# Mutating a minibinder against malonyl-[acyl-carrier protein] O-methyltransferase

The starting design is an 88-residue minibinder that lays two helices and their connecting loop against a malonyl-[acyl-carrier protein] O-methyltransferase from Halomonadaceae. All structures and outcomes here are computed predictions, untested by experiment.

Target sequence: MTAAPIAATRTEPSSAGNNRQQRIANGFSLAARRYDSAAGLQRAVADDLLTRLPTLERLQTLVDVGCGTGHLVSRLAERHDATAIGVDIAPGMLCEARRQHADQPIRWLVGSAERLPLAADSVDLMVSSLAVQWCESLSDFLNEAARVLRPGGWLGFTTLCEGTLQELQQARQRLGGARPGNTFLCEARLIETLDRPGWRLHELTLTTRKTHHATPNEALHALKRIGAATLTNSAHGRQGLTGRRQLDALNRALEAWREAAGIPTRYRIATVILQLAETGEAS

Starting binder: MSDEEEFQREFAKSELEYVTKFILEQLKEYPDLDDEMKDQLVSPLRVDLYEIRQVLPEEEIREELKKVFEEKGYSEEEFEEFLNLLKS

The predicted pose of the binder on its target:
Amino acid sequence: MTAAPIAATRTEPSSAGNNRQQRIANGFSLAARRYDSAAGLQRAVADDLLTRLPTLERLQTLVDVGCGTGHLVSRLAERHDATAIGVDIAPGMLCEARRQHADQPIRWLVGSAERLPLAADSVDLMVSSLAVQWCESLSDFLNEAARVLRPGGWLGFTTLCEGTLQELQQARQRLGGARPGNTFLCEARLIETLDRPGWRLHELTLTTRKTHHATPNEALHALKRIGAATLTNSAHGRQGLTGRRQLDALNRALEAWREAAGIPTRYRIATVILQLAETGEAS
Amino acid sequence: MSDEEEFQREFAKSELEYVTKFILEQLKEYPDLDDEMKDQLVSPLRVDLYEIRQVLPEEEIREELKKVFEEKGYSEEEFEEFLNLLKS
């Protein structure tokens, strides 16, 4: 959210007009943050990833995989005199990213994390924040990253792990079971997947973040905005509930989790920093 | 239509209602927003729409938005103005 976009294009207006406009913009920004609490989580996680990256000099090209509306790649473009690329599977996300970051020379490409539209040995730094947990295979992402990164290049990513959305999963179980496909990797499986020839593990950190929402509906919308496309109806026609009634029942089941701060959602987040081996180097 | 498809459609309709009501509440609370700020206000709905369009056809999206406007007492002209803002 930006304040007073009119002021960015002209000479100073009267001070009384600017104070009123600034108060309106500030009030608007606060209200928008209440609606978009998922974006707040995504930004915080991305900013944390940014602080963990090694100091990198002489970057030529960097890419953000699963860039969404472009927050992380925009921050990297501010820090580095490099070609900055944002990749996302959703063309609509890139349309908004271009609108939001029109003042930066970022290149926006449609593509999947498992088959990037980038040449082999073309990138010095790859990042991906809260995006790759939805891939069919983390291994396929890592293979594609190895192809695209130059030898000695860096990969920093965050992903969701087992424990994520515990409240939703238990609510669905109480309604008659959950479908397979909402399983996040446990720490042990993540470590196994990261133990690969050609990669050096620089950091693996797991943290739990908890957000609270005023209503179950707000919690579900926040989960959707984090890309929880695995929100599925846990019941089928054999259980007699329509999709609308199932949604209503889910909202009621989530209400049972209410704490003093609101309806909780839990995210178990792995932050991973890897370096691709130099040519001829084995790990 | 499968129960899974119906669930996804109902969730998409819930999203449209929620975000549209939020936007309308802000427009009412801040009647002096200029065009640039109004454009920024609808950005979350534009983002949501890229996924919603995979679940709902455009005519149903229009109908759900219209229902919210009618519930809140907005005129047909205000609704068309909103649609133009959303398209930009």
């Amino acid at each position: 959210m930006t304040a007073a976009p009119i002021a960015a294009t002209r000479t100073e207006p009267s001070s009384a007009g600017n104070n009123r406009q600034q108060r309106i913009a500030n009030g608007f920004s606060l209200a928008a943050r209440r609606y978009d609490s998922a974006a707040g989580l995504q930004r915080a996680v991305a900013d944390d990833l940014l602080t963990r990256l090694p100091t990198l000099e002489r970057l030529q090209t960097l890419v953000d995989v699963g860039c969404g509306t472009g927050h992380l790649v925009s921050r990297l473009a501010e820090r580095h005199d490099a070609t900055a690329i944002g990749v996302d599977i959703a063309p609509g996300m890139l349309c908004e990213a271009r609108r939001q970051h029109a003042d930066q020379p970022i290149r926006w490409l449609v593509g999947s994390a498992e088959r990037l539209p980038l040449a082999a040995d073309s990138v010095d730094l790859m990042v991906s924040s809260l995006a790759v947990q939805w891939c069919e295979s983390l291994s396929d992402f890592l293979n594609e990253a190895a192809r695209v990164l130059r030898p000695g290049g860096w990969l920093g990513f965050t992903t969701l792990c087992e424990g994520t959305l515990q409240e939703l999963q238990q609510a669905r179980q109480r309604l008659g079971g959950a479908r397979p496909g909402n399983t996040f990797l446990c720490e042990a499986r993540l470590i196994e997947t990261l133990d690969r020839p050609g990669w050096r593990l620089h950091e693996l950190t797991l943290t739990t973040r908890k957000t609270h929402h005023a209503t179950p509906n707000e919690a579900l919308h926040a989960l959707k905005r984090i890309g929880a496309a695995t929100l599925t109806n846990s019941a089928h026609g054999r259980q007699g509930l329509t999709g609308r009634r199932q949604l209503d029942a889910l909202n009621r089941a989530l209400e049972a989790w209410r704490e003093a701060a609101g309806i909780p959602t839990r995210y178990r987040i792995a932050t991973v920093i890897l370096q691709l081996a130099e040519t001829g180097e084995a790990s | 239509m499968s129960d899974e498809e119906e669930f996804q459609r109902e969730f998409a309709k819930s999203e449209l209602e929620y975000v549209t009501k939020f936007i309308l509440e802000q427009l009412k609370e801040y009647p002096d927003l200029d065009d640039e700020m109004k454009d920024q206000l609808v950005s979350p709905l534009r983002v949501d729409l890229y996924e919603i369009r995979q679940v709902l056809p455009e005519e149903e999206i229009r109908e759900e938005l219209k229902k919210v406007f009618e519930e809140k007492g907005y005129s047909e002209e205000e609704f068309e103005e909103f649609l133009n803002l959303l398209k930009s």

On the binder's first helix, F7 and F11 rest against target L247, and E10 forms a salt bridge with target R244. Both helices gather around target Y35, while the loop and second helix cover target I24 and F28.

## Step 1: P to F at position 44

Against the starting design, this mutation likely ties on binding. P44, on the binder's second helix, touches target Y35, and the larger phenylalanine also reaches A32 and D36. Binder Q40 and E51 lose packing elsewhere, which may offset the gain. The starting design stays.

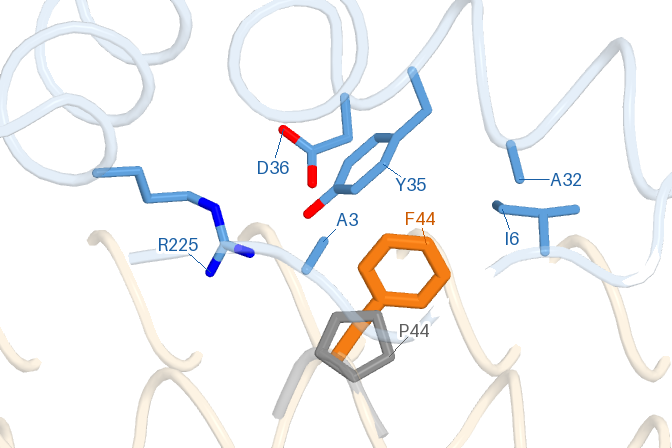
P to F at position 44, with the old side chain gray, the new one orange, and target residues including A32, Y35 and D36 blue. Only one of the repeated predictions is pictured each time, with dashes for its possible hydrogen bonds; the text follows the consensus of the predictions, so the two can differ.

## Step 2: F to M at position 7, F to Y at 22, Q to D at 26

With these mutations, predicted binding goes down. Beforehand, binder F7 lies against target T232, N233, Q246 and L247, F22 meets target A31 and Y35, and Q26 grazes A31. The variant cannot be placed reliably and is dropped. Losing the ring at position 7 is one possible cause.

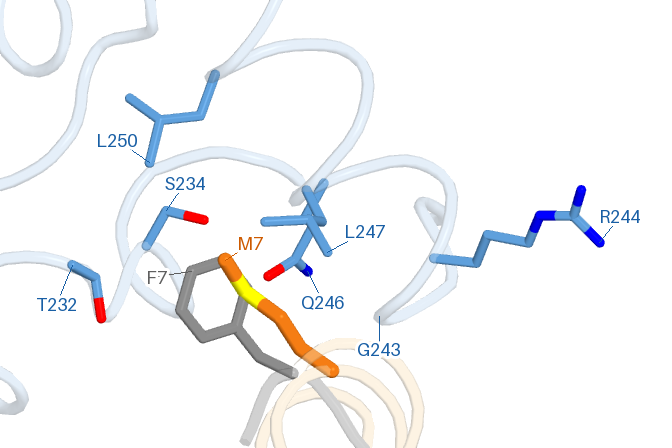
F to M at position 7, near target T232, Q246 and L247.

## Step 3: E to R at position 4, E to Y at 6, E to D at 10

For this variant, modelled affinity falls relative to the starting design, which is kept. Binder E4 only brushes the target, but E6 hydrogen-bonds to the backbone of target G243 and E10 pairs with R244. A shorter aspartate might reach that arginine less well, although the new arrangement is too uncertain to tell.

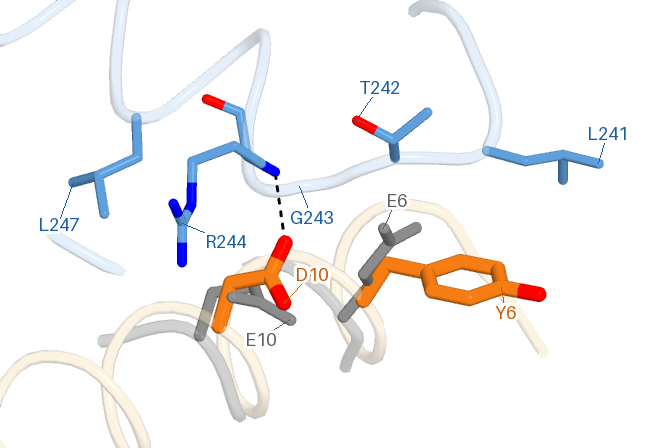
E to D at position 10 and E to Y at 6, near target T242, G243 and R244.

## Step 4: E to Q at position 10, V to A at 19, M to F at 37

This variant shows essentially unchanged predicted binding. Binder Q10 replaces the salt bridge to target R244 with a hydrogen bond, suggesting that a neutral partner can serve. Binder A19 still touches target Y35, and position 37 trades target I24 for F28. None is carried forward.

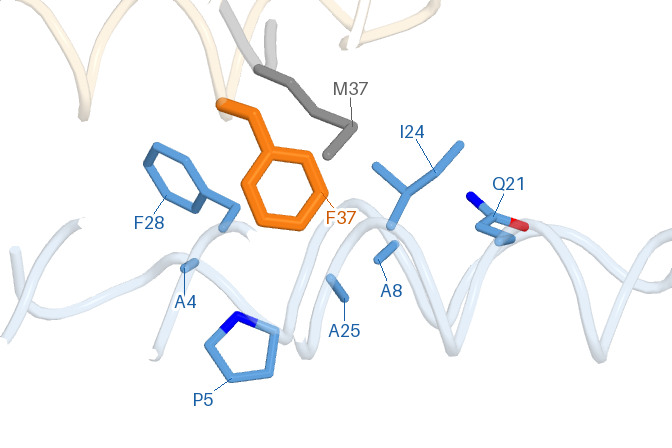
M to F at position 37, near target I24, A25 and F28.

## Step 5: Y to W at position 30, L to H at 41, S to T at 43

This set reads as a loss for predicted binding. Originally, binder Y30 and L41 both lean on target F28, and S43 hydrogen-bonds to target E96. A bulkier tryptophan or polar histidine may suit the F28 patch poorly, but no dependable structure confirms this. The starting design remains.

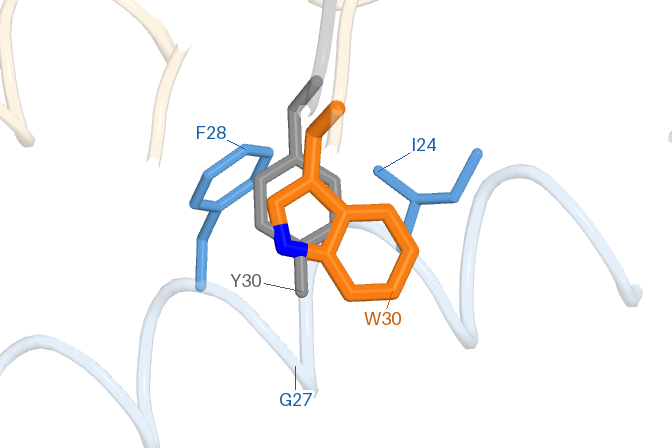
Y to W at position 30, near target I24, G27 and F28.

## Step 6: S to M at position 14, Y to F at 18, F to I at 22

Against the starting design, this combination likely wins on binding. Binder position 14 exchanges hydrogen bonds to target N217 and H221 for packing against N217. F18 keeps the tyrosine's partners, while I22 holds target Y35 and releases A31. Binder V19 and D48 now engage target H221, as F11 leaves it.

A better nonpolar fit may be responsible, though no single mutation can be credited. This becomes the best design so far.

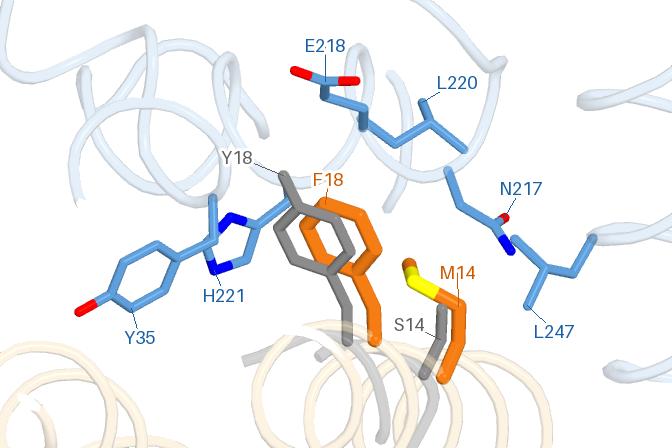
Y to F at position 18 and S to M at 14, near target N217, E218 and H221.

## Step 7: E to K at position 6, F to S at 7, Q to F at 40

Here, computed binding goes down sharply. The mutations reverse a charge beside target G243, remove the ring lying on target L247, and replace a glutamine touching target F28. Serine plausibly leaves L247 poorly covered, but the variant has no trustworthy placement and is discarded.

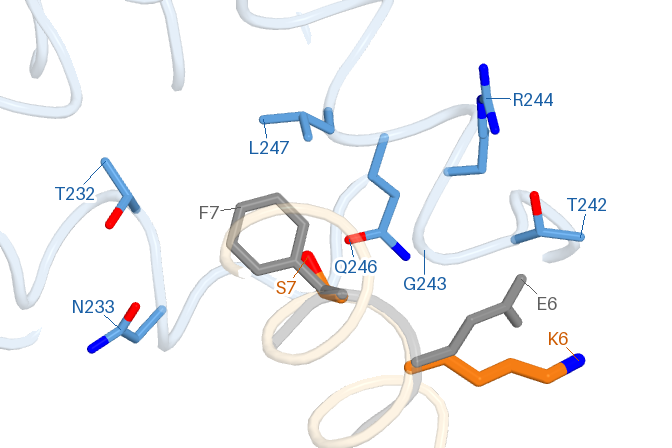
F to S at position 7 and E to K at 6, overlaid on the earlier design's pose near target T232, G243 and L247.

## Step 8: P to F at position 44

For this variant, predicted affinity rises greatly relative to the best design so far. Where proline meets only target Y35, binder F44 covers A31, A32 and Y35 and adds a backbone hydrogen bond to Y35. Binder I22 gains target A31, while S43 and D48 give up some polar contacts.

The same mutation ties in step 1, so its value appears to depend on the step 6 changes. Perhaps the smaller I22 leaves room for the ring. F44 is kept.

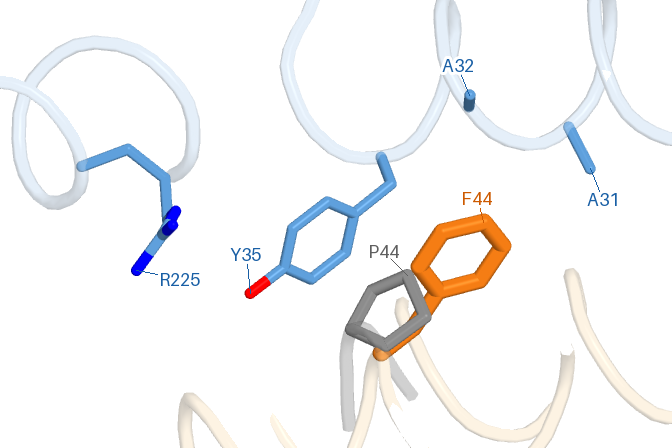
P to F at position 44, near target A31, A32 and Y35.

## Step 9: V to I at position 47

This variant shows about the same modelled binding. Isoleucine keeps valine's contact with target E96 and extends to M93, and binder D48 regains a salt bridge with target R225. The added contacts bring no evident benefit, so V47 stays.

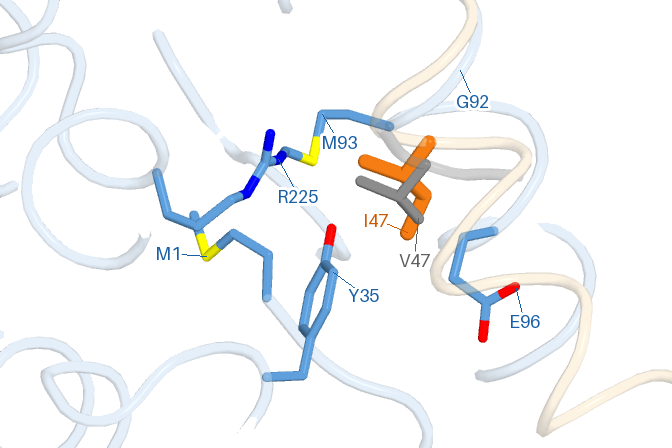
V to I at position 47, near target M93, E96 and R225.

## Step 10: E to A at position 4, E to N at 6, F to Y at 18

Together, these amount to a loss for predicted binding. The shorter binder residues at 4 and 6 largely withdraw from target N233 and G243. Y18 gains a hydrogen bond to the backbone of target R34, but binder D48 loses packing against target H221. The lost packing may outweigh the new bond, and the set is dropped.

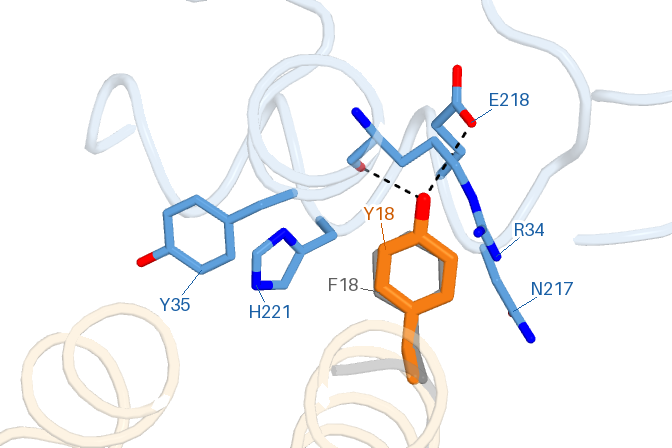
F to Y at position 18, near target R34, E218 and H221.

## Step 11: E to S at position 4, Y to N at 30, M to Q at 37

Against the best design so far, this trio likely wins on binding. Binder Y30 hydrogen-bonds to the backbone of target R23; the smaller N30 also bonds to that arginine and still touches I24. Binder D32 gains a salt bridge with R23, while S4 and Q37 now only skim the target. Better polar pairing at the loop may explain the gain, although no mutation is tested alone. All three are kept.

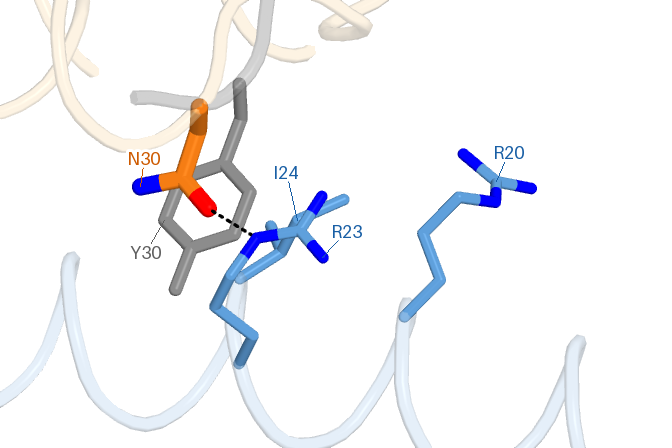
Y to N at position 30, near target R20, R23 and I24.

## Step 12: F to A at position 11, E to N at 15, V to E at 47

With this set, expected binding goes down steeply. It removes the ring against target L220, K224 and T232, takes away a salt bridge to K224, and puts a charge where valine meets target Y35. Any of these could hurt, and how the variant would sit is unresolved. It is set aside.

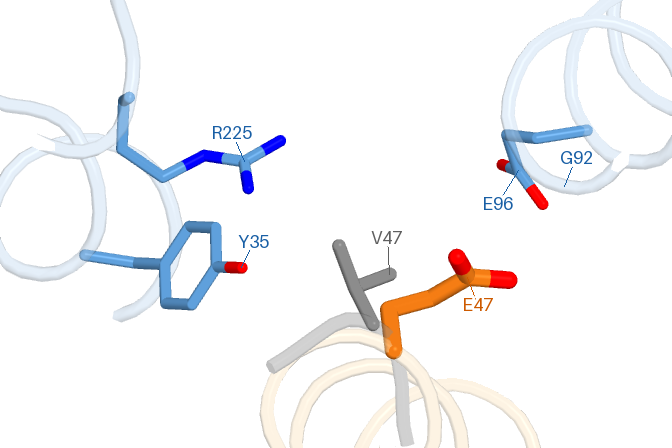
V to E at position 47, overlaid on the earlier design's pose near target Y35, E96 and R225.

## Step 13: F to K at position 18, Q to Y at 26, F to L at 44

For this variant, computed affinity falls far below the best design so far, which is retained. Beforehand, binder F18 lies against target E218 and H221, Q26 against G27, and F44 across the Y35 patch. Losing both phenylalanines is a plausible cause, but the modelled complex is too uncertain to show it.

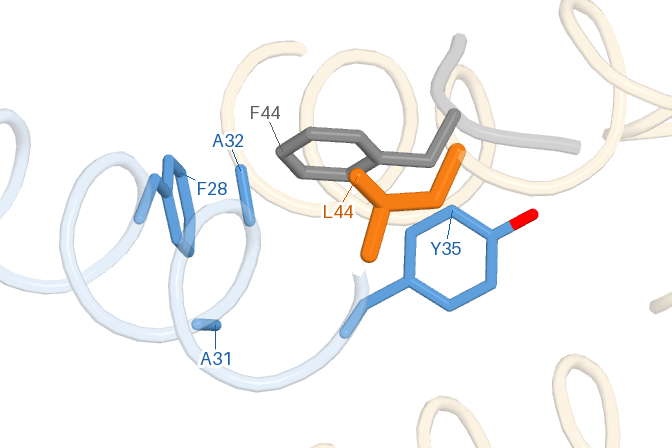
F to L at position 44, near target A31, A32 and Y35.

## Step 14: E to I at position 15

This variant shows poorer predicted binding. Isoleucine still contacts target H221 and K224 but cannot form glutamate's salt bridge with the lysine. Binder D48 pairs with K224 instead, and N30 loses its hold on target R23 and I24. The charge at position 15 therefore seems useful, and E15 stays.

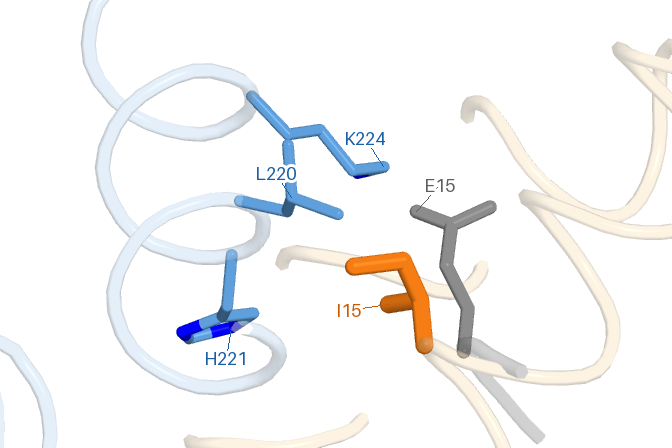
E to I at position 15, near target L220, H221 and K224.

## The final design and what the target favors

The best design overall comes from step 11 and combines the mutations of steps 6, 8 and 11. It is predicted to bind far better than the start, with a confidently modelled interface.

Final binder: MSDSEEFQREFAKMELEFVTKIILEQLKENPDLDDEQKDQLVSFLRVDLYEIRQVLPEEEIREELKKVFEEKGYSEEEFEEFLNLLKS

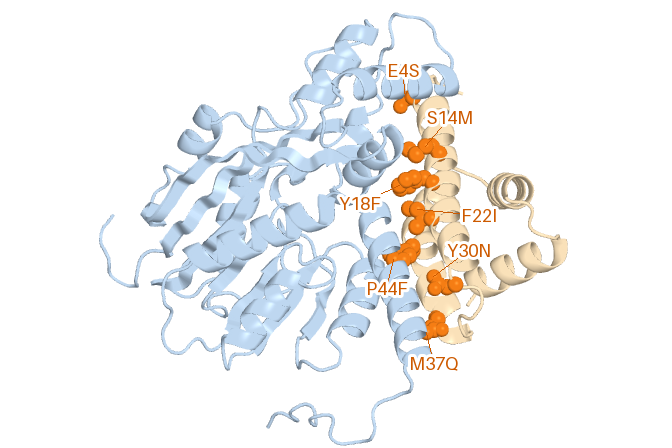
The final complex, with the target pale blue, the binder pale orange, and side chains that differ from the start as orange spheres.

The predictions favor a nonpolar core supported by polar pairings. The clearest gain is binder F44 over target A31, A32 and Y35, provided it accompanies the set of M14, F18 and I22. Aromatic F7 and F11 appear to anchor the binder's first helix near target T232, though that evidence comes from combined mutations.

Around this core, the favored binder residues complement the target's basic side chains: E15 for K224, glutamate or perhaps glutamine at 10 for R244, and N30 with D32 for R23. Binder position 47 accepts valine or isoleucine.

The predictions argue against isoleucine at 15 and against combinations that replace E6, strip the rings from 7, 11, 18 or 44, or put charges at 18 or 47. Extra contacts alone do not ensure better predicted binding, and a neutral mutation can be worth retrying once its neighbors change.